# Reading a minibinder interface through its mutations

The target is nucleoside triphosphate pyrophosphatase.

Target sequence: MTQIILASASASRSALLTGAAITHSKIPAHLDEDALKDEYLLRGHSPKSVAVRLAEAKALHVSATNPGLVLGGDQVLQLEKDLISKSHDMDEARVLLKRMSGQTHYLHAGMALAENGHLVWSHVETAEMTVRHLSDEFIDTYLAESGDKILSSVGCYQLENTGVHLFDAIRGDYFTVLGLPLLPLLAQLRNMKVITA

Starting minibinder: MKYEIVKEQTDPDEYKDFKKEVFEKYEELDMSAAVVELDGKDIAALASDLKDKDGNEYVLFNFKVTDGDDSYYRALLAKKLN

Here is the predicted structure of the unmutated complex.
């Protein structure tokens, strides 16, 4: 039986796999992700390309010393031409929410599978997120009620929780928004006979 | 494969700038898994295959060093020898 290793510290990606009954262990990659993002952007990579490159780097790094099928994942937020990093505190989150207000941004979710130190598969999907006009009063209430947990999510929202209140429209797959495009991943695992077709 | 070390980054405060300088100068070709031996320990590393404008090939090794409760990132730029 092939062992699946999630090369991510993300609780939400692990929860998606668990919810689909995909048995896995977690071994976070020891990479400076911010430095890698900056490097890829400097070389002219699009935010979408950055998402898949980071997913690949995580999978490869963990696969170097761990046997099994390693799944790397990364999600980036693109607002206009900018790649948005996670907010460090609630003051930064407020600034970001104000900037996203009345705008459409993009979530790019990258995935990669690696085994024995080699890439097997890469994939990226995009969700289009249209934020309604957010009043200052709503933003204050939203941050107070949502709490610090939203800082762990790029964009300062969790769609499966209070984040749904931010949006007028979403175009894309629900799992892509949550950070792991589960449908294409499961299809690939079936193709590889890791799970039953 | 034989390598000549071209640049060695050791100061944690310079890690991000060092890597930015490398990617400004070189074209990235591929990524691969690598293992770096340091002080008798095997450390997982990311290896980025690079090429300069003249076609010379290099590898940028990236890895994390742990020292007690502290950790920091290092990078090594090496030229592939014929």
């Amino acid at each position: 039986m092939t062992q699946i290793i999630l090369a991510s510290a993300s609780a939400s990606r692990s929860a998606l796999l668990t919810g689909a009954a995909i048995t896995h262990s977690k071994i976070p990659a020891h990479l400076d992700e911010d430095a890698l993002k900056d490097e890829y952007l400097l070389r002219g990579h699009s935010p979408k390309s950055v998402a898949v490159r980071l997913a690949e780097a995580k999978a490869l790094h963990v696969s170097a010393t761990n046997p099994g099928l390693v799944l790397g994942g990364d999600q980036v937020l693109q607002l206009e031409k900018d790649l948005i990093s996670k907010s460090h505190d609630m003051d930064e989150a407020r600034v970001l929410l104000k900037r996203m207000s009345g705008q459409t941004h993009y979530l790019h979710a990258g995935m990669a599978l690696a085994e024995n130190g080699h890439l097997v598969w890469s994939h990226v999907e995009t969700a289009e997120m249209t934020v309604r006009h957010l009043s200052d009063e709503f933003i204050d209430t939203y941050l107070a009620e949502s709490g610090d947990k939203i800082l762990s999510s790029v964009g300062c929202y969790q769609l499966e929780n209070t984040g749904v209140h931010l949006f007028d429209a979403i175009r894309g797959d629900y799992f892509t928004v949550l950070g792991l495009p589960l449908l294409p991943l499961l299809a690939q695992l079936r193709n590889m006979k890791v799970i039953t077709a | 494969m034989k390598y000549e070390i071209v640049k060695e980054q050791t100061d944690p405060d310079e890690y991000k700038d060092f890597k930015k300088e490398v990617f400004e100068k070189y074209e990235e070709l591929d990524m691969s898994a690598a293992v770096v031996e340091l002080d008798g320990k095997d450390i997982a590393a990311l290896a980025s295959d690079l090429k300069d404008k003249d076609g010379n090939e290099y590898v940028l090794f990236n890895f994390k060093v742990t020292d007690g409760d502290d950790s920091y990132y290092r990078a090594l730029l090496a030229k592939k020898l014929n």

Every structure and binding outcome here is predicted by computation, not measured.

## Step 1: Ala75→Lys

Does a long, positively charged side chain help in the binder's fifth strand? The starting design cannot be placed reliably on the target, so Ala75 has no assigned partners.

Result: The variant ranks lower, and the start remains the running best. Its placement is just as uncertain, so contacts cannot explain the drop.

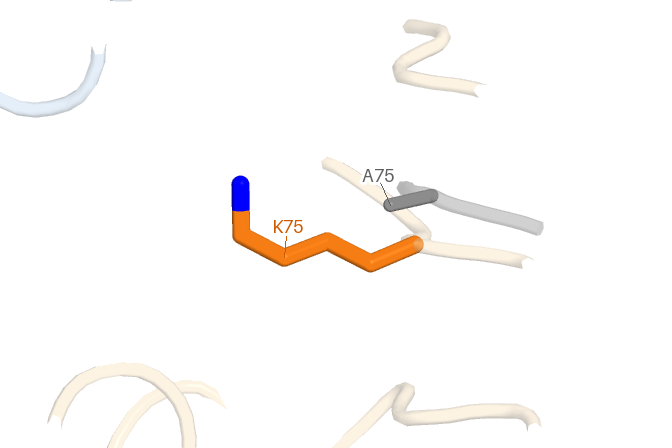
Ala75→Lys, with the old side chain gray and the new one orange; target residues, blue in other close-ups, are too distant to appear. Only one of the repeated predictions is pictured each time, with dashes for its possible hydrogen bonds; some don't hold up in repeat predictions, and the text doesn't count them.

## Step 2: Lys20→Arg + Phe23→Tyr + Glu27→Tyr

What about two conservative mutations in the binder's first helix, plus an aromatic ring in its second strand? None of the old residues has a defined contact.

Result: The calculation disfavors the trio. No dependable binding mode emerges to suggest why.

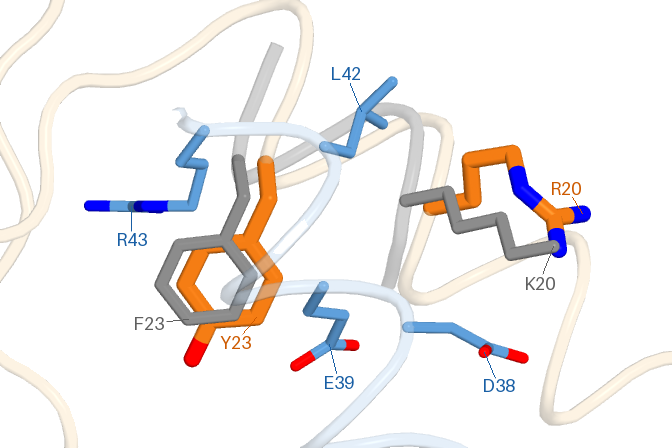
Phe23→Tyr and Lys20→Arg near target Asp38, Glu39, Leu42 and Arg43.

## Step 3: Lys19→Tyr + Glu28→Gln + Ala33→Gly

What happens when the first helix trades a charge for a ring, while the second strand sheds a charge and a methyl group? Again, the old residues have no established partners.

Result: This design ranks higher and becomes the running best. It now has a defined position, with Tyr19 grazing target Glu39, Gln28 resting against target Arg43, and Gly33 forming a backbone-to-backbone hydrogen bond with target Gly117. Glycine may let the chains approach closely, though no single mutation can take the credit.

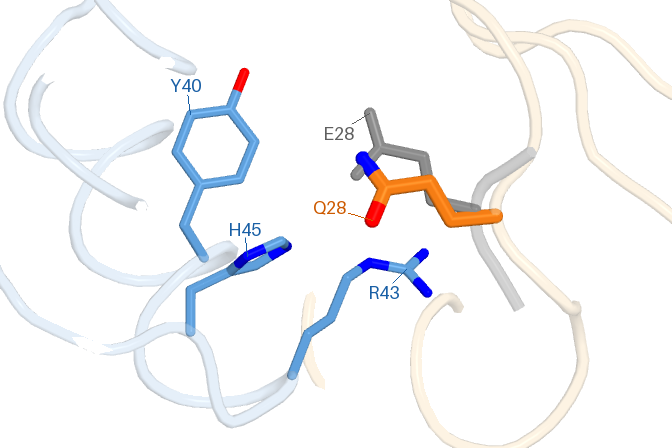
Glu28→Gln beside target Tyr40, Arg43 and His45.

## Step 4: Met31→Gln + Gly33→Ala + Val35→Ile

How does the binder's second strand respond to three mutations? Met31 lies against target Arg53, Glu56, Ala57 and Leu60, Gly33 bonds to target Gly117, and Val35 brushes target Ala64 and Thr65.

Result: The variant ranks far lower and no longer docks reliably. A polar amide may suit Met31's patch poorly, or added bulk at 33 or 35 may hold the strand away.

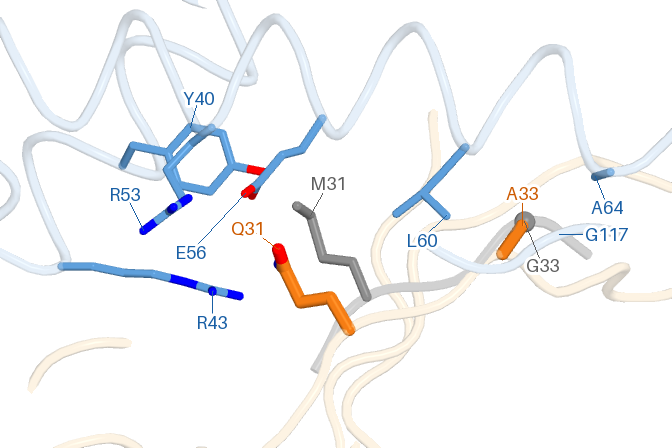
Met31→Gln and Gly33→Ala, with target residues including Arg53, Glu56, Leu60 and Gly117.

## Step 5: Lys20→Phe + Gly33→Lys + Ala44→Leu

What do bulkier side chains do here? Binder Lys20 has no lasting contact, Gly33 pairs with target Gly117, and Ala44 touches target His61 and Thr65, its backbone hydrogen-bonding to the histidine.

Result: The combination is strongly disfavored, and its placement becomes uncertain. Crowding where two small residues sat against the target is a plausible cause.

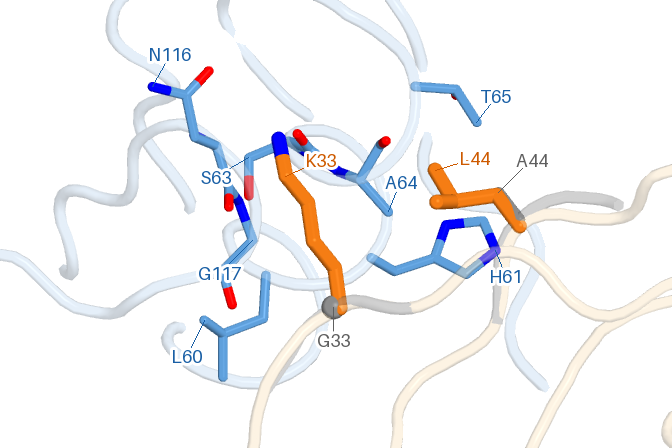
Gly33→Lys and Ala44→Leu, overlaid on the earlier pose near target His61, Thr65 and Gly117.

## Step 6: Tyr19→Ile + Leu50→Met

Do residues at the fringe of the interface matter? Binder Tyr19 only skims target Glu39, as binder Leu50 does target Arg43.

Result: The pair ranks far higher and is carried forward. Ile19 still only skims Glu39, and Met50 has no persistent partner, but other contacts change. Binder Lys20 now meets target Glu39, while Phe23 gains packing against target Tyr40 and a backbone hydrogen bond to target Arg43. Binder Gln28, Ala44 and Leu46 lose packing against target Arg43, His61 and Leu36, respectively. The benefit seems indirect, perhaps a better-seated helix, and could come from either mutation or both.

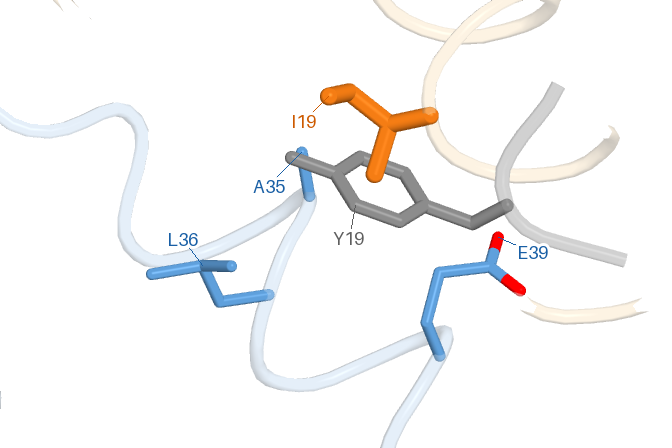
Tyr19→Ile alongside target Ala35, Leu36 and Glu39.

## Step 7: Leu46→Thr

Does a shorter, more polar residue suit the binder's third strand? Leu46 now nestles against target Leu31 and Ala57.

Result: Threonine ranks far lower. It keeps no regular contact with the target, and the binder shifts. This nonpolar patch probably needs leucine's reach and hydrophobic surface.

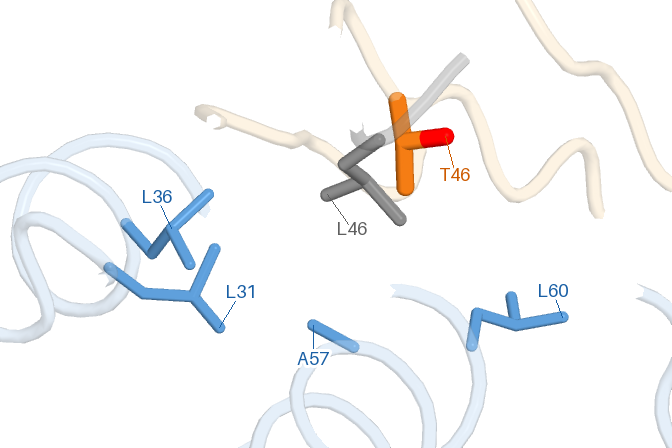
Leu46→Thr with target Leu31, Leu36, Ala57 and Leu60.

## Step 8: Ser32→Leu + Ala34→Val + Tyr73→Lys

What if two small residues grow and a ring becomes a charge? Binder Ser32 lightly contacts target Leu60 and Gly117, and Ala34 just reaches target Ala64. Tyr73 covers target Leu31 and Asp32 and hydrogen-bonds to that leucine's backbone.

Result: The calculation heavily disfavors this set and finds no convincing arrangement. Lysine is unlikely to reproduce tyrosine's flat ring and well-placed hydroxyl, although crowding at binder positions 32 and 34 could also contribute.

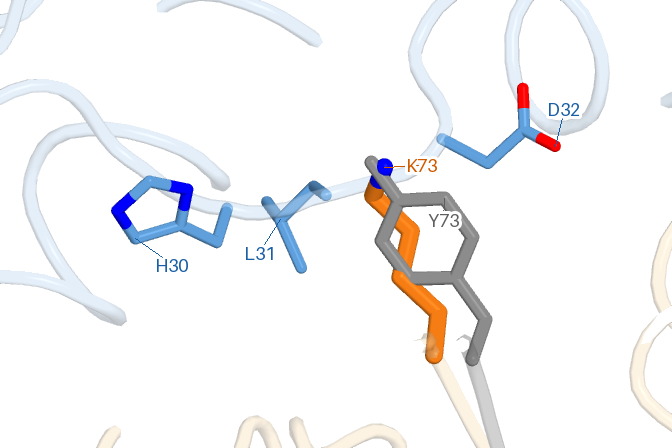
Tyr73→Lys next to target His30, Leu31 and Asp32.

## Step 9: Ala44→Leu

How does this mutation from step 5 fare alone? Binder Ala44 sits against target Thr65 and bonds through its backbone to target His61.

Result: It ranks far below the running best. Leucine alone is enough to erase the defined binding mode, which suggests little room for a large side chain.

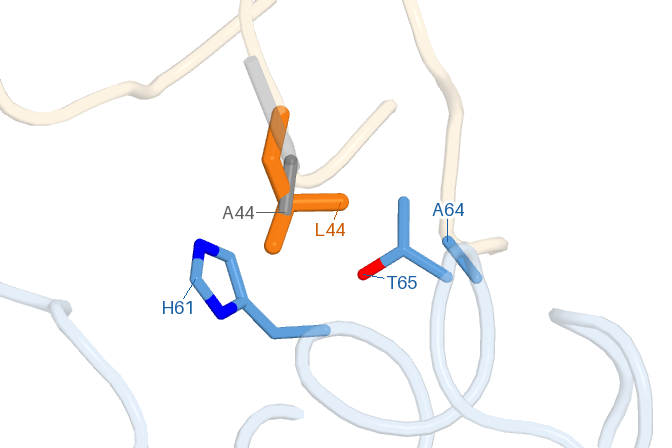
Ala44→Leu near target His61, Ala64 and Thr65.

## Step 10: Met31→Lys

Can a charged chain of similar length stand in for methionine? Binder Met31 stretches across Arg53, Glu56, Ala57 and Leu60 on a target helix.

Result: Lysine is strongly disfavored, leaving the binder without a reliable position. Even with target Glu56 nearby, partly burying a charge probably costs too much.

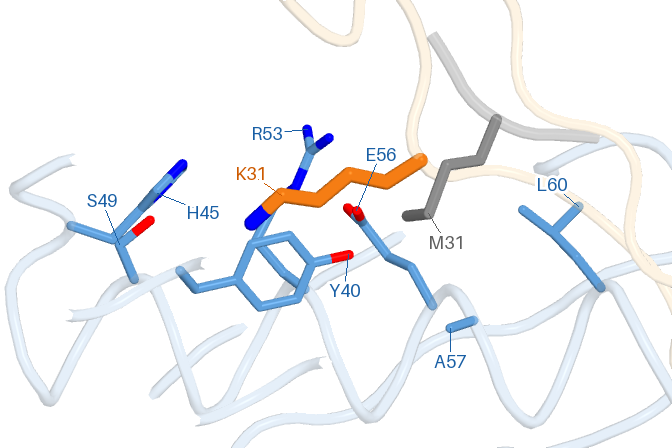
Met31→Lys, superimposed on the earlier pose among target residues including Arg53, Glu56, Ala57 and Leu60.

## Step 11: Gln28→Lys + Met31→Asn + Ala44→Pro

What follows from changing three contact residues together? Binder Gln28 leans on target Tyr40 and hydrogen-bonds to it and to target Arg53. Met31 spans its helical patch, while Ala44 meets target His61 and Thr65.

Result: The design ranks far lower, though it stays docked. Lys28 retains the packing but neither hydrogen bond, Asn31 merely grazes target Tyr40 and Leu60, and binder Leu29 loses its backbone bond to target Arg53. Pro44 preserves alanine's contacts and adds packing on His61, while binder Leu46 picks up target Leu60. Positions 28 and 31 therefore seem the likelier causes.

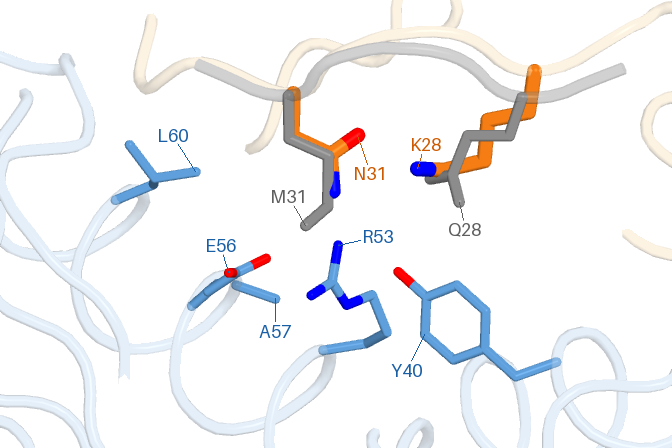
Met31→Asn and Gln28→Lys facing target Tyr40, Arg53, Glu56, Ala57 and Leu60.

## Step 12: Lys16→Arg + Phe23→Leu

How does the binder's helix handle swaps that preserve charge and hydrophobicity? Lys16 brushes target Asp32 and Ala35. Phe23 fits against target Leu36, Glu39 and Tyr40, with a backbone bond to Arg43.

Result: The pair ranks much lower. Arg16 gains a salt bridge to target Asp32 and packs against Ala35. Leu23 keeps the backbone bond and contacts target Glu39 and Arg43, but misses Leu36 and Tyr40. Binder Gln28 also loses its bond to target Arg53. The lost aromatic packing may outweigh the new charge pair.

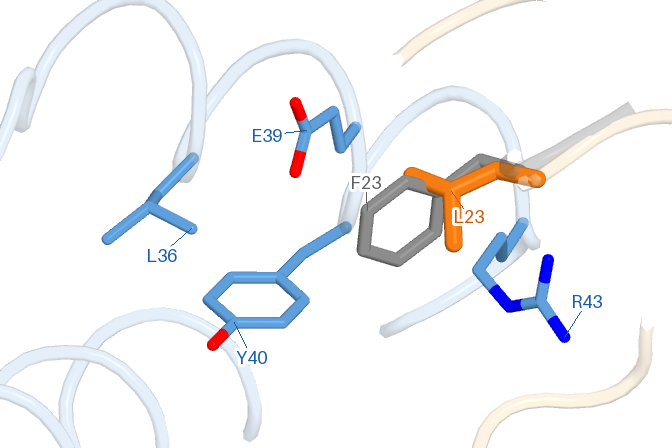
Phe23→Leu among target Leu36, Glu39, Tyr40 and Arg43.

## Step 13: Lys20→Met

What does removing the charge at binder position 20 do? The lysine lies along target Glu39.

Result: The calculation strongly disfavors methionine, despite added contacts. Met20 touches target Asp38, Glu39 and Leu42, binder Lys16 forms a salt bridge with Asp38, and binder Ile19 settles against Glu39. However, Phe23 leaves target Tyr40, and Leu29 loses its bond to target Arg53. Those interactions may matter more, and lysine may better complement this acidic surface.

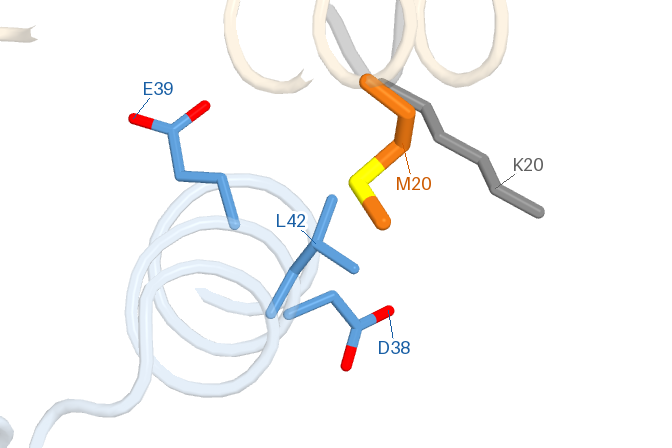
Lys20→Met beside target Asp38, Glu39 and Leu42.

## Step 14: Lys20→His + Leu29→Glu + Ala44→His

Do two histidines and an acid suit the interface? Binder Lys20 contacts target Glu39, Leu29's backbone bonds to target Arg53, and Ala44 adjoins target His61 and Thr65.

Result: This variant ranks far lower, with no trustworthy placement. Histidine at 44 may crowd the target as leucine seems to, but the three effects cannot be separated.

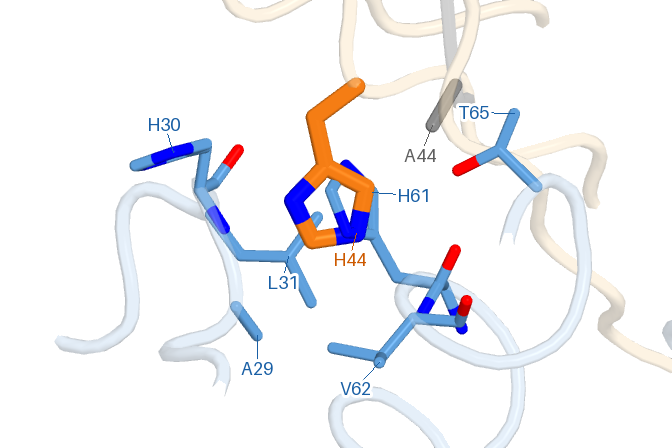
Ala44→His, laid over the earlier pose near target residues including His30, His61 and Thr65.

## Step 15: Gln28→Glu

What changes when an amide becomes an acid of nearly the same shape? Binder Gln28 hydrogen-bonds to target Tyr40 and Arg53 and rests on the tyrosine.

Result: Glutamate, the starting residue here, is favored and joins the running best. It stays against target Tyr40, hydrogen-bonds to His45 and forms a salt bridge with Arg53. Binder Ala44 also regains packing against target His61. Charge pairing with the arginine is the likely advantage.

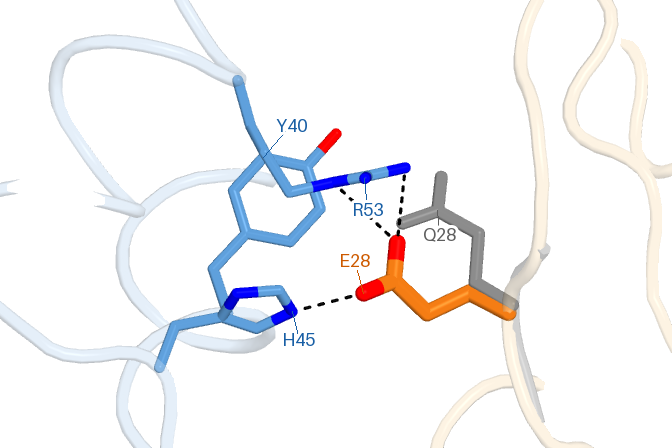
Gln28→Glu with target Tyr40, His45 and Arg53.

## Step 16: Tyr15→Ala + Lys20→Asn + Glu28→Gln

What if the binder gives up a ring and two charges? Tyr15 lies against target Asp32, Lys20 against target Glu39, and Glu28 engages target Tyr40, His45 and Arg53.

Result: The set ranks far lower and cannot be docked with confidence. Earlier designs docked with Gln28, so the helix mutations probably contribute.

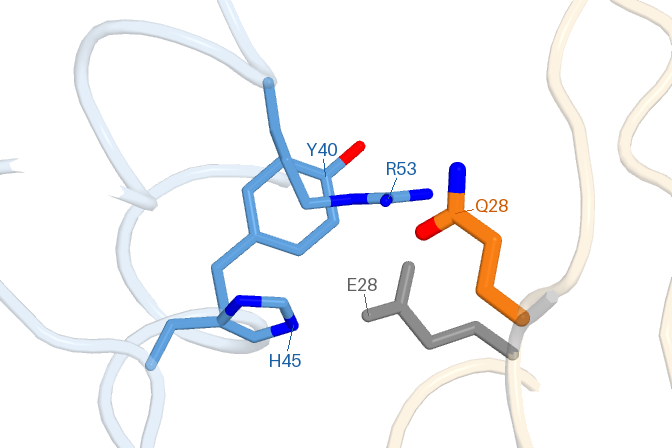
Glu28→Gln, overlaid on the earlier pose beside target Tyr40, His45 and Arg53.

## What this target wants from a binder

The best design comes from step 15 and ranks far higher than the start, differing by Lys19→Ile + Ala33→Gly + Leu50→Met. Its interface is predicted with confidence.

Final sequence: MKYEIVKEQTDPDEYKDFIKEVFEKYEELDMSGAVVELDGKDIAALASDMKDKDGNEYVLFNFKVTDGDDSYYRALLAKKLN

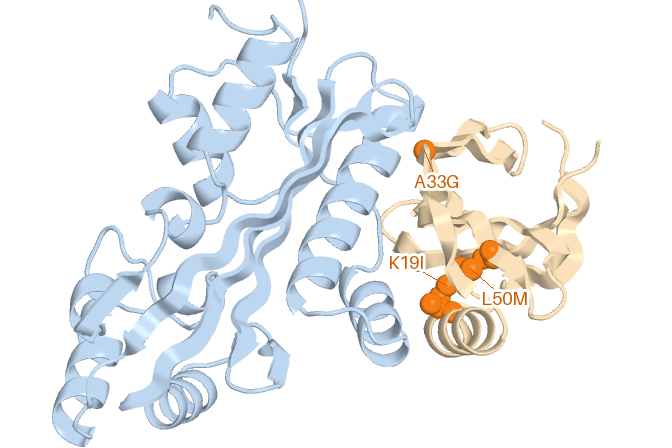
The final complex, with the target pale blue, the binder pale orange and side chains that differ from the start as orange spheres.

The predictions favor a hydrophobic center, with binder Met31 on the target helix around Ala57 and Leu46 reaching target Leu31. They also prefer an acid at binder position 28, facing target Arg53 and His45, a small alanine at 44 beside target His61, and lysine at 20 by target Glu39. Single mutations support each of these choices.

Less directly, grouped mutations point to glycine at 33 against target Gly117, and to aromatic rings: Phe23 on target Tyr40, Tyr73 on target Leu31 and Asp32, and perhaps Tyr15 on Asp32. Binder Ile19 and Met50 are favored as a pair despite scant contact.

The calculations argue against polar or charged residues at binder positions 31 and 46, and against bulk at 44 and probably 33. They also disfavor variants that add contacts at the edge while loosening the hold on target Tyr40 and Arg53.